An aspartate on a helical stretch of the target gives this site its character: it is one of several acidic residues there, set among nonpolar neighbors. The target is a beta-lactamase hydrolase-like protein phosphatase-like domain-containing protein from Gammaproteobacteria, and the binder is a nanobody.

Target sequence: MAANVYVAGQIGEGDVDRIRQLGVQVLVCNRPDGEADQIPSTRMAELARAAGMEFVYLPMSNPDDTAAQAPVFKDILDKGGKVLAYCRTGRRSSALWQVATR
Starting nanobody: EVQLVESGGGLVQAGGSLRLFCAASGFDLRKANNAWLRQAPGKRREWVALIHPSGSIKYADSVKDRFTISRDNAKNTVSLQMNSLKPEDTAIYFCARFGYSGRNLWGQGTQVTVSS

Co-folded model of the target and the binder:
């Protein structure tokens, strides 16, 4: 993992303030709306922005989604701020990072 | 109904040009990331070009300076102008929308074949 990039499994609404306190500047949701037990991306966006973070929605259901979105994720990483990317278990977010940094 | 439909594919000789179109219906292209990807036989789908909602554009190194992505907001279409085509550009080309609310959206693909 790059020094300022973190991956995680599903985060809760109550986690958002703590994530900001850890210095995260961009919160990236890789979990598609409509998955079981998913918090809607629009709700997480509201919470992240209220806490002072940028929120980016890059949902992945398959490797083709990963390929399509890797350039956008690379641009976020290139800004140099602290980034947290999450999905259900972190696996999809890790895959995105690997494709974006190749 | 929300969909993307690609068109403009075909057979072209090496060195030639082709223009692909991606027509969007049921949503506004300006509010989403739009990309072209391609899949050559036996290979995984790879990114080719991207246009961001801001209008910012990015290309894969392999097509830079030969391909141009553009968006026609009035017609709600994204296009890909492909110049100086090579046999290596032979693939099914897919249009994608992502980074919008809900699910990502893919077209069905259009075949581009570049003969030597």
């Amino acid at each position: 993992m790059a020094a300022n990039v973190y991956v995680a499994g599903q985060i809760g609404e109550g986690d958002v303030d703590r994530i900001r306190q850890l210095g995260v500047q961009v919160l990236v949701c890789n979990r598609p709306d409509g998955e079981a037990d998913q918090i809607p991306s629009t709700r997480m966006a509201e919470l992240a922005r209220a806490a002072g973070m940028e929120f980016v929605y890059l949902p992945m259901s398959n490797p083709d989604d990963t390929a399509a979105q890797a350039p956008v994720f690379k641009d976020i990483l290139d800004k140099g701020g602290k980034v947290l990317a999450y999905c259900r278990t972190g696996r999809r977010s890790s895959a995105l990072w690997q494709v974006a940094t190749r | 109904e929300v969909q993307l439909v690609e068109s403009g594919g075909g057979l072209v000789q090496a060195g030639g040009s082709l223009r692909l179109f991606c027509a969007a219906s049921g949503f506004d292209l300006r509010k989403a990331n739009n990309a072209w990807l391609r899949q050559a036989p036996g290979k995984r789908r790879e990114w080719v070009a991207l246009i961001h909602p801001s209008g910012s554009i990015k290309y894969a190194d392999s097509v830079k300076d030969r391909f141009t992505i553009s968006r026609d907001n009035a017609k709600n279409t994204v296009s890909l102008q492909m110049n100086s085509l090579k046999p290596e550009d032979t693939a099914i080309y897919f249009c994608a929308r992502f980074g919008y609310s809900g699910r990502n959206l893919w077209g069905q693909g259009t075949q581009v074949t570049v003969s030597s």

Both chains are numbered sequentially as shown, so the nanobody's numbers follow no antibody scheme. That aspartate is D75. D64, D65 and D78 add more negative charge, while L58, P59, A67, A68, P71 and V72 offer nonpolar surface. In the starting design, K58 pairs with D75, R45 with D64, and F98 rests among L58, A68, Q69 and V72. The structures and the binding outcomes here are both computed, not measured.

Each design below changes the incumbent, the best design so far.

## Positions 58 and 99

What if K to F at position 58, in CDR2, is combined with G to I at position 99, in CDR3?

Predicted binding is greatly reduced, and the incumbent stays. K58 had packed against the target's P71 and formed a salt bridge with D75, while G99 made only slight contact with Y57, P59 and Q69. The new design has no reliable modelled placement, so its contacts cannot explain the result. Losing the positive charge opposite D75 may contribute, but the two changes are not separated.

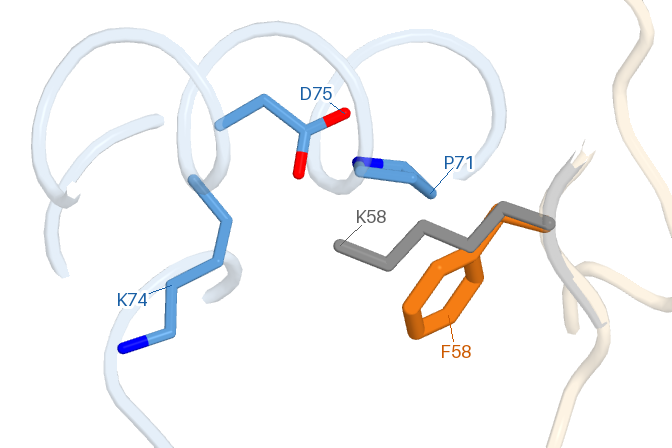
K to F at position 58, laid onto the earlier design's pose, with the old side chain gray, the new one orange and target residues P71, K74 and D75 blue. Dashes in these pictures mark polar contacts in a single prediction; the discussion ignores those that don't recur across predictions.

## Position 100

What does Y to Q at position 100, in CDR3, do?

Predicted binding is essentially unchanged, and the incumbent stays. Y100 only grazes the target's Y57, and Q100 does the same. With so little contact at stake, exchanging an aromatic side chain for a polar one probably matters little in this design.

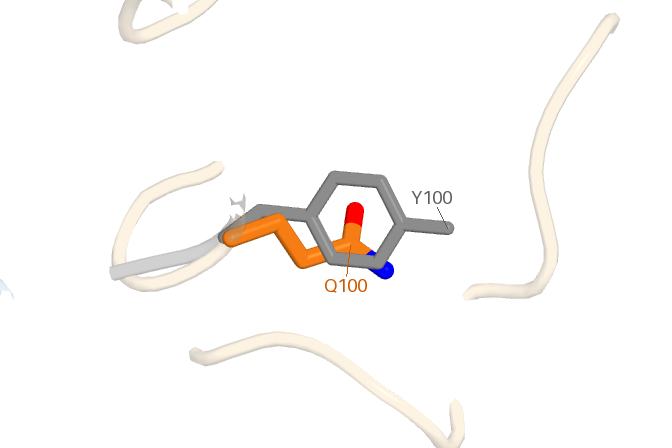
Y to Q at position 100, with no target residue close enough to be drawn.

## Position 101

And S to T at position 101, the next residue in CDR3?

The calculation finds this change harmless, with no real gain, so S101 remains. The serine lightly touches the target's D33 and Y57; the threonine keeps only the touch on Y57. Both side chains are small and carry a hydroxyl, which may be why so little changes.

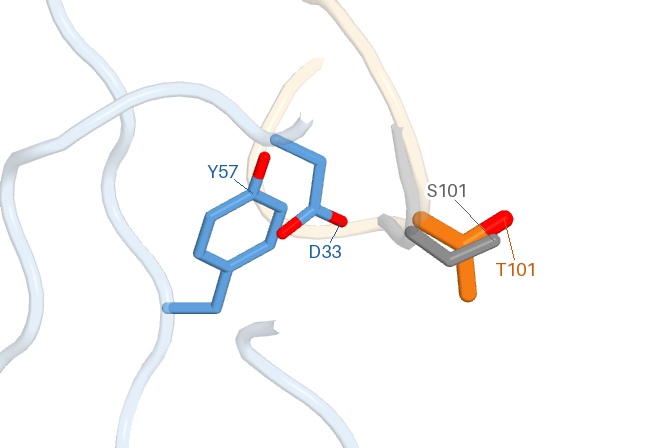
S to T at position 101, near target residues D33 and Y57.

## Position 104

Can N to Q at position 104, in CDR3, stand in for the original side chain?

This design ranks far worse, and N104 is kept. N104's side chain hydrogen-bonds to the backbone of the target's P59 and also to D65 and Q69, with packing on P59 and D65. Q104 has the same amide group on a longer side chain, but the model gives no dependable pose. The extra length may be hard to fit, though no contacts are available to show it.

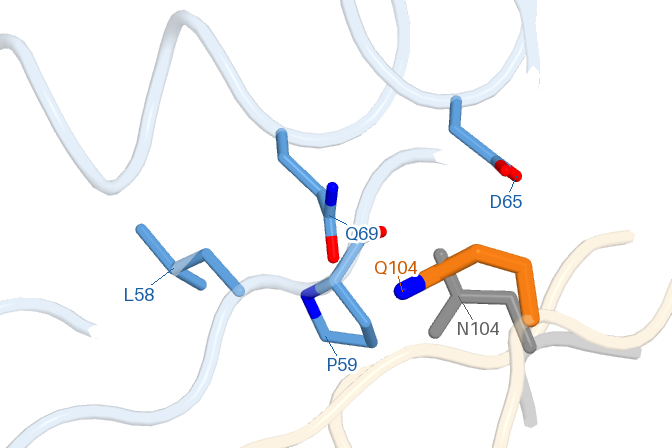
N to Q at position 104, laid onto the earlier design's pose, with target residues L58, P59, D65 and Q69.

## Positions 98 and 100

How does F to W at position 98 fare alongside Y to V at position 100, both in CDR3?

The pair is strongly disfavored by the calculation, and neither change is carried forward. F98 packs on the target's L58, A68, Q69 and V72. W98 keeps A68 and Q69, gains P59 and a hydrogen bond to Q69, but loses L58 and V72. V100 gives up the light touch on Y57 for a backbone hydrogen bond to S41. The larger tryptophan may fit this nonpolar patch less well, but the pair cannot be untangled.

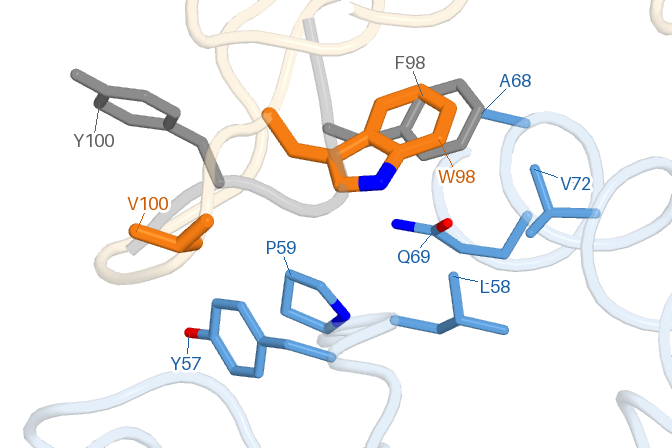
F to W at position 98 and Y to V at position 100, with target residues Y57, L58, P59, A68, Q69 and V72.

## Position 52

What follows from H to R at position 52, in CDR2?

It is expected to be a stronger binder, and it becomes the incumbent. H52 has no lasting contact with the target. R52 packs on V72 and D75 and forms a salt bridge with D75, while K58 gains a side-chain hydrogen bond to the backbone of P71. A positive charge placed near an acidic residue is the likely reason.

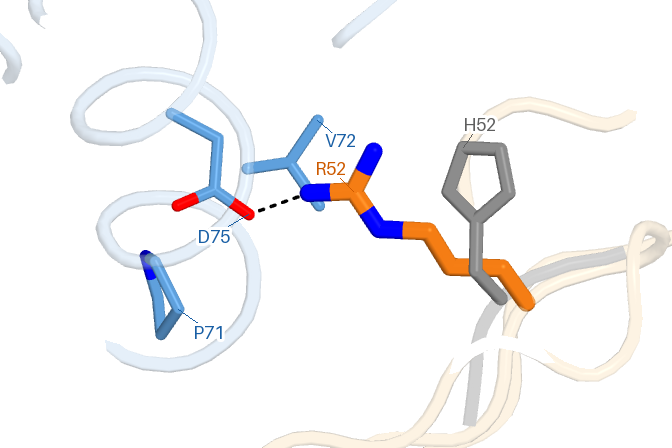
H to R at position 52, with target residues P71, V72 and D75.

## Position 102

With R52 in place, what does G to N at position 102, in CDR3, bring?

Predicted binding is reduced, so G102 stays. The glycine's backbone hydrogen-bonds to the target's Y57. N102 packs on D33, and its side chain bonds to D33's backbone and to Y57. Elsewhere, R52 loses its packing on D75, F98 its packing on L58, and N104 its hydrogen bond to Q69. The larger side chain's local gains may come at the expense of those contacts.

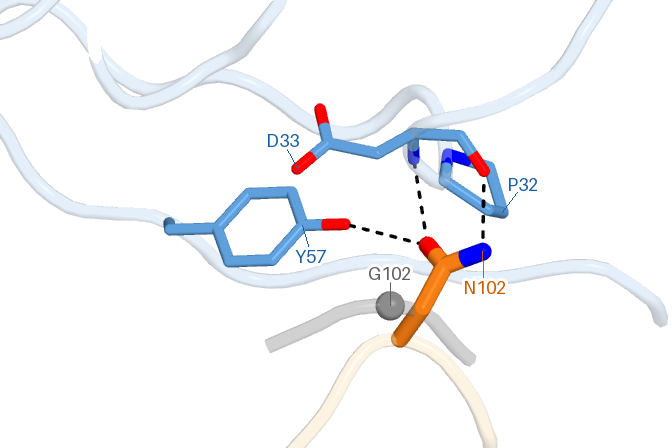
G to N at position 102, with target residues P32, D33 and Y57.

## Positions 50 and 103

What if L to F at position 50, in CDR2, joins R to I at position 103, in CDR3?

The design ranks far worse, and both original residues remain. L50 lightly meets the target's P71 and V72, and R103 just reaches S61. No trustworthy pose emerges for the new pair, so the contacts leave the drop unexplained, and neither change can be singled out.

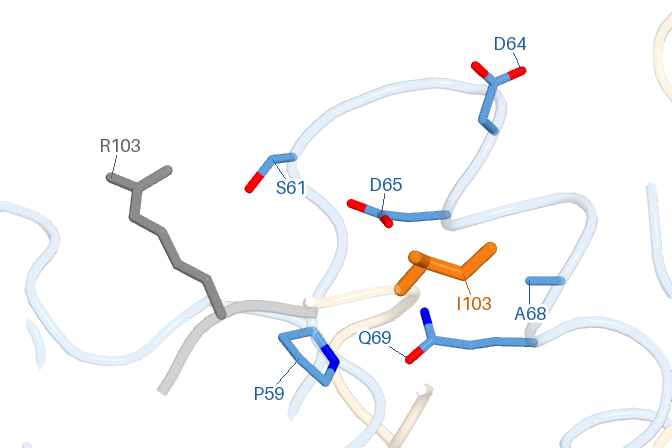
R to I at position 103, laid onto the earlier design's pose, with target residues P59, S61, D64, D65, A68 and Q69.

## Positions 58 and 102

How do K to N at position 58 and G to L at position 102 perform together?

Together they are predicted to be very harmful, and the incumbent holds. K58's salt bridge with D75 and hydrogen bond to the backbone of P71 give way to a faint touch of N58 on D75. L102 loses the backbone hydrogen bond to Y57 and finds no stable contact. R52's packing on D75 and F98's on L58 disappear too. Asparagine's lack of charge is a plausible part of the cost, but the leucine came with it.

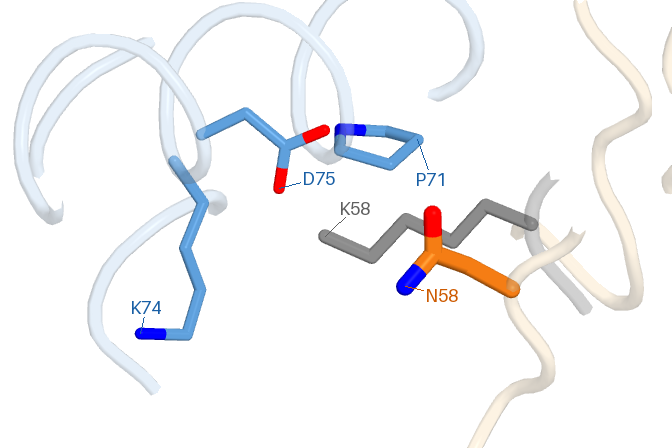
K to N at position 58, with target residues P71, K74 and D75.

## Positions 58 and 98

What does K to R at position 58 do in company with F to T at position 98?

Predicted binding is improved, and both changes are carried forward. R58 packs on P71 and K74 and forms salt bridges with both D75 and D78, although K74's like charge is close by. T98 gives up F98's packing on L58, A68 and V72, keeping Q69 and adding a hydrogen bond to it. N33 now packs on V72 and L50 on P71, while R52 loses its packing on D75. Pairing with two acidic residues may favor the arginine, but the contribution of T98 is not isolated.

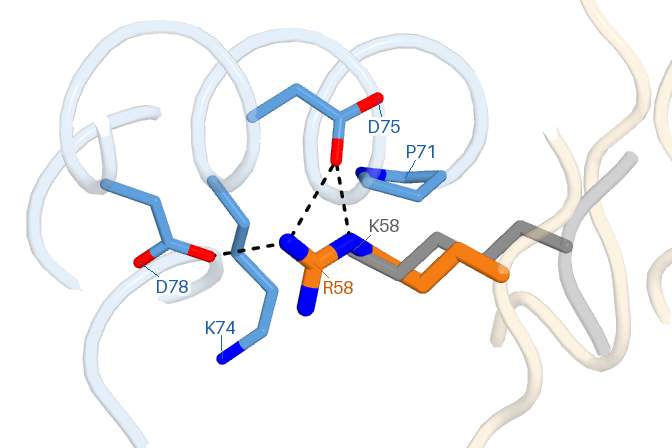
K to R at position 58, with target residues P71, K74, D75 and D78.

## Position 103

Does R to Q at position 103 matter?

Hardly: predicted binding is about unchanged, and R103 stays. The arginine only brushes the target's S61; the glutamine brushes P32, D33 and S61. The positive charge seems to do little here, presumably because it has no acidic partner.

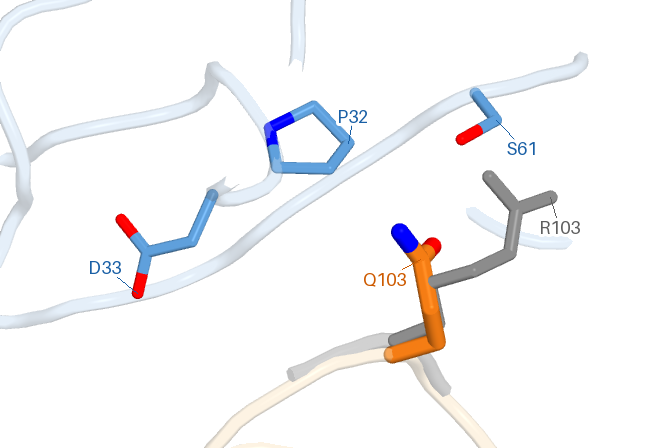
R to Q at position 103, with target residues P32, D33 and S61.

## Position 58

What happens on going from R to E at position 58?

The calculation strongly disfavors it, and R58 remains. The arginine's packing on P71 and K74 and its salt bridges with D75 and D78 all vanish. E58 instead sits near D75 with the same negative charge, and repulsion is the likely reason for the fall.

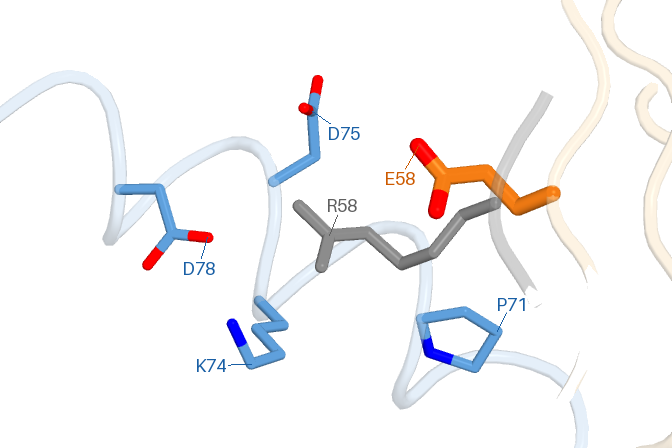
R to E at position 58, with target residues P71, K74, D75 and D78.

## Position 99

What does G to L at position 99 do on its own?

It is expected to be a weaker binder, so G99 is retained. The glycine's light touches on Y57 and Q69 are lost, and L99 makes no steady contact in their place. A bulky side chain may simply be hard to accommodate here.

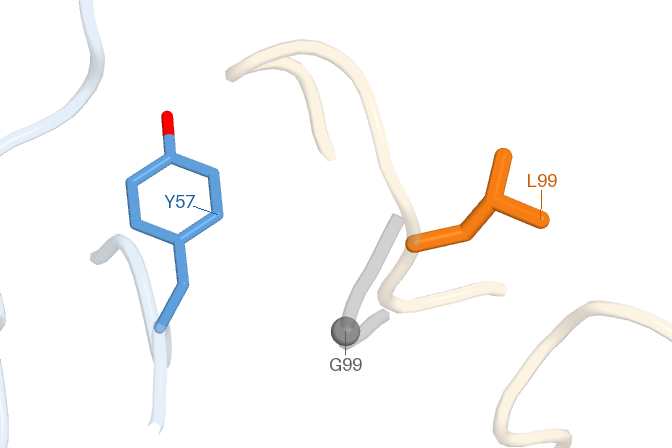
G to L at position 99, with target residue Y57.

## Positions 103 and 104

What if two neighbors in CDR3 both become proline, R to P at position 103 and N to P at position 104?

This design ranks better, and the two prolines join the incumbent. P103 packs on the target's P32 and P59, where R103 had only touched S61. P104 gives up N104's hydrogen bonds to P59's backbone, D65 and Q69, but packs on D65, A68 and Q69. T98 shifts from Q69 to A68, G99's backbone bonds to Q69, and Y100 packs on V56, while G102's backbone bond to Y57 is lost. Nonpolar packing may repay the lost hydrogen bonds, with the credit shared between the prolines.

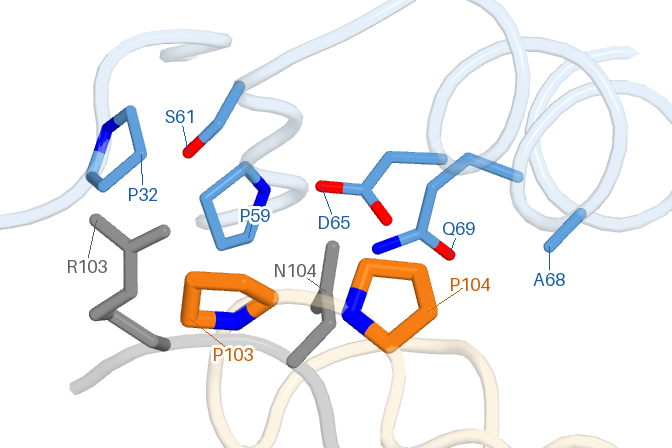
N to P at position 104 and R to P at position 103, with target residues P32, P59, S61, D65, A68 and Q69.

## Position 99 beside the prolines

In this new setting, how does G to N at position 99 do?

Predicted binding is reduced, and G99 stays. Its backbone hydrogen bond to Q69 is replaced by a weak touch of N99 on Y57. T98 regains packing on Q69, but N33 loses V72. Here too, added side-chain size may disturb the fit.

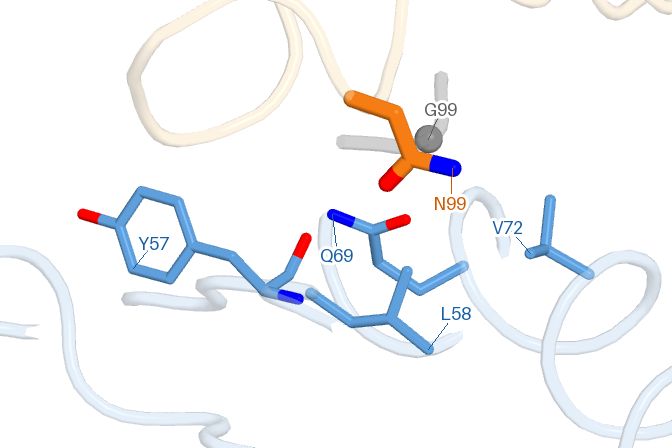
G to N at position 99, with target residues Y57, L58, Q69 and V72.

## Position 98

What about T to Q at position 98?

The change is predicted to be harmful, and T98 is kept. Q98 still packs on A68 and adds a side-chain hydrogen bond to A68's backbone. Yet N33 loses V72, G99 loses its backbone bond to Q69, and Y100 loses V56. The longer side chain may be displacing its neighbors.

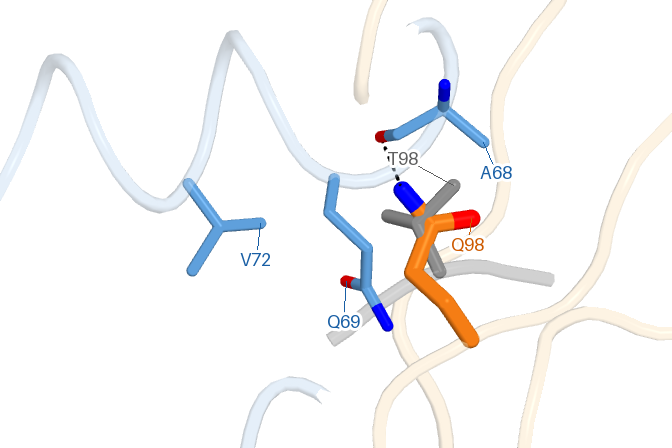
T to Q at position 98, with target residues A68, Q69 and V72.

## Positions 102 and 104

How does G to Q at position 102 work with P to R at position 104?

The pair ranks worse, and the incumbent is untouched. Q102 packs on P59. R104 forms a salt bridge with D65, packs on D65 and Q69, and hydrogen-bonds to P59's backbone; T98 gains hydrogen bonds to Q69 and A68's backbone. Against this, P103 loses P32 and P59, N33 loses V72, and position 104 no longer packs on A68. The larger, polar side chains may disrupt the nonpolar packing, though which one matters more is unknown.

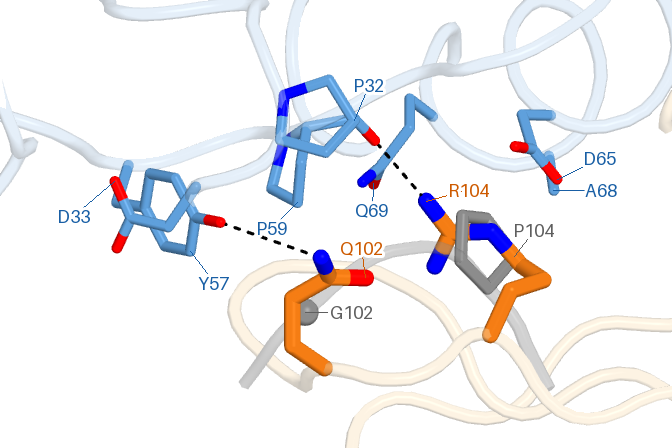
P to R at position 104 and G to Q at position 102, with target residues P32, D33, Y57, P59, D65, A68 and Q69.

## Positions 58 and 100

What if R to K at position 58 is tried with Y to M at position 100?

Predicted binding is reduced, and neither change is kept. K58 holds the salt bridge with D75 and bonds to P71's backbone, but loses D78 and the packing on P71 and K74. M100 still packs on V56, without Y100's contacts to L58 and V72; L50 also loses V72. Fewer acidic partners for position 58 may explain part of this, but the changes are not separated.

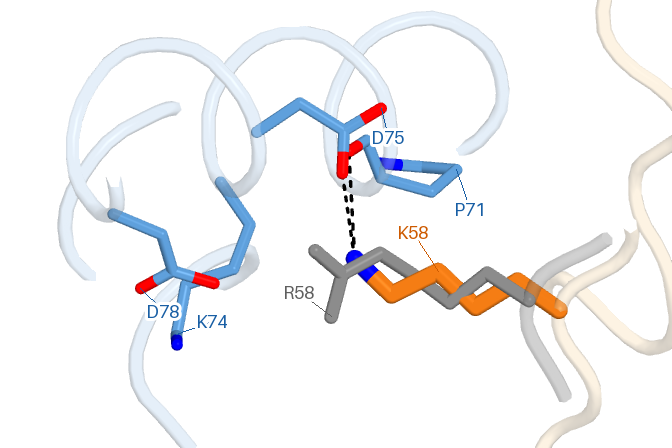
R to K at position 58, with target residues P71, K74, D75 and D78.

## The design left standing

The overall best is the design with R52, R58, T98, P103 and P104. It ranks far better than the starting design, with a confidently predicted interface.

Final nanobody: EVQLVESGGGLVQAGGSLRLFCAASGFDLRKANNAWLRQAPGKRREWVALIRPSGSIRYADSVKDRFTISRDNAKNTVSLQMNSLKPEDTAIYFCARTGYSGPPLWGQGTQVTVSS

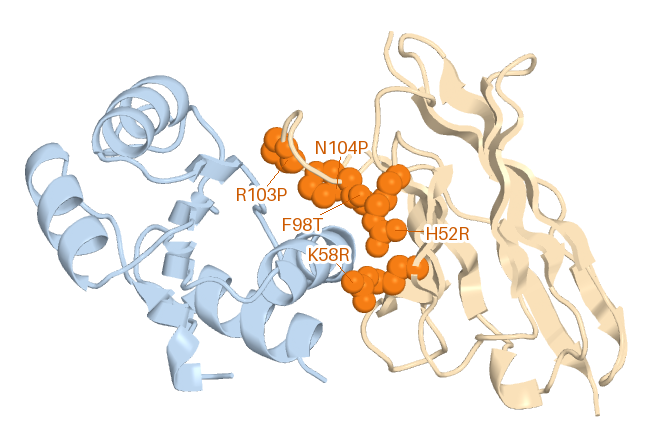
The whole final complex, with the target pale blue, the binder pale orange, and the side chains that differ from the start shown as orange spheres.

## What this target wants from a binder

The predictions favor positive charge facing the acidic helix. Arginine at position 52 helps on its own, pairing with D75. At position 58, arginine reaches D75 and D78; glutamate is strongly disfavored, and the phenylalanine, asparagine and lysine designs also fall, though each carried a second change. R45, never varied, pairs with D64.

CDR3 needs restraint in size. Glycine is favored at position 99, where leucine and asparagine each do worse alone. Glycine also looks best at position 102: asparagine hurts alone, while leucine and glutamine fail in company. At position 98, threonine arrives in a winning pair, and glutamine is worse than it.

Prolines at positions 103 and 104 are favored together, packing on P32, P59, D65, A68 and Q69. Their separate values are unknown, but glutamine in place of the original asparagine at position 104 is strongly disfavored. Around them, L37, W47, L50 and W106 supply nonpolar or aromatic contacts worth keeping, and Y100 joins them in the final design, although its swap to glutamine was neutral earlier.

What to avoid, then, is negative charge near D75, bulk at the CDR3 glycines, and any new local contact that costs the surrounding packing.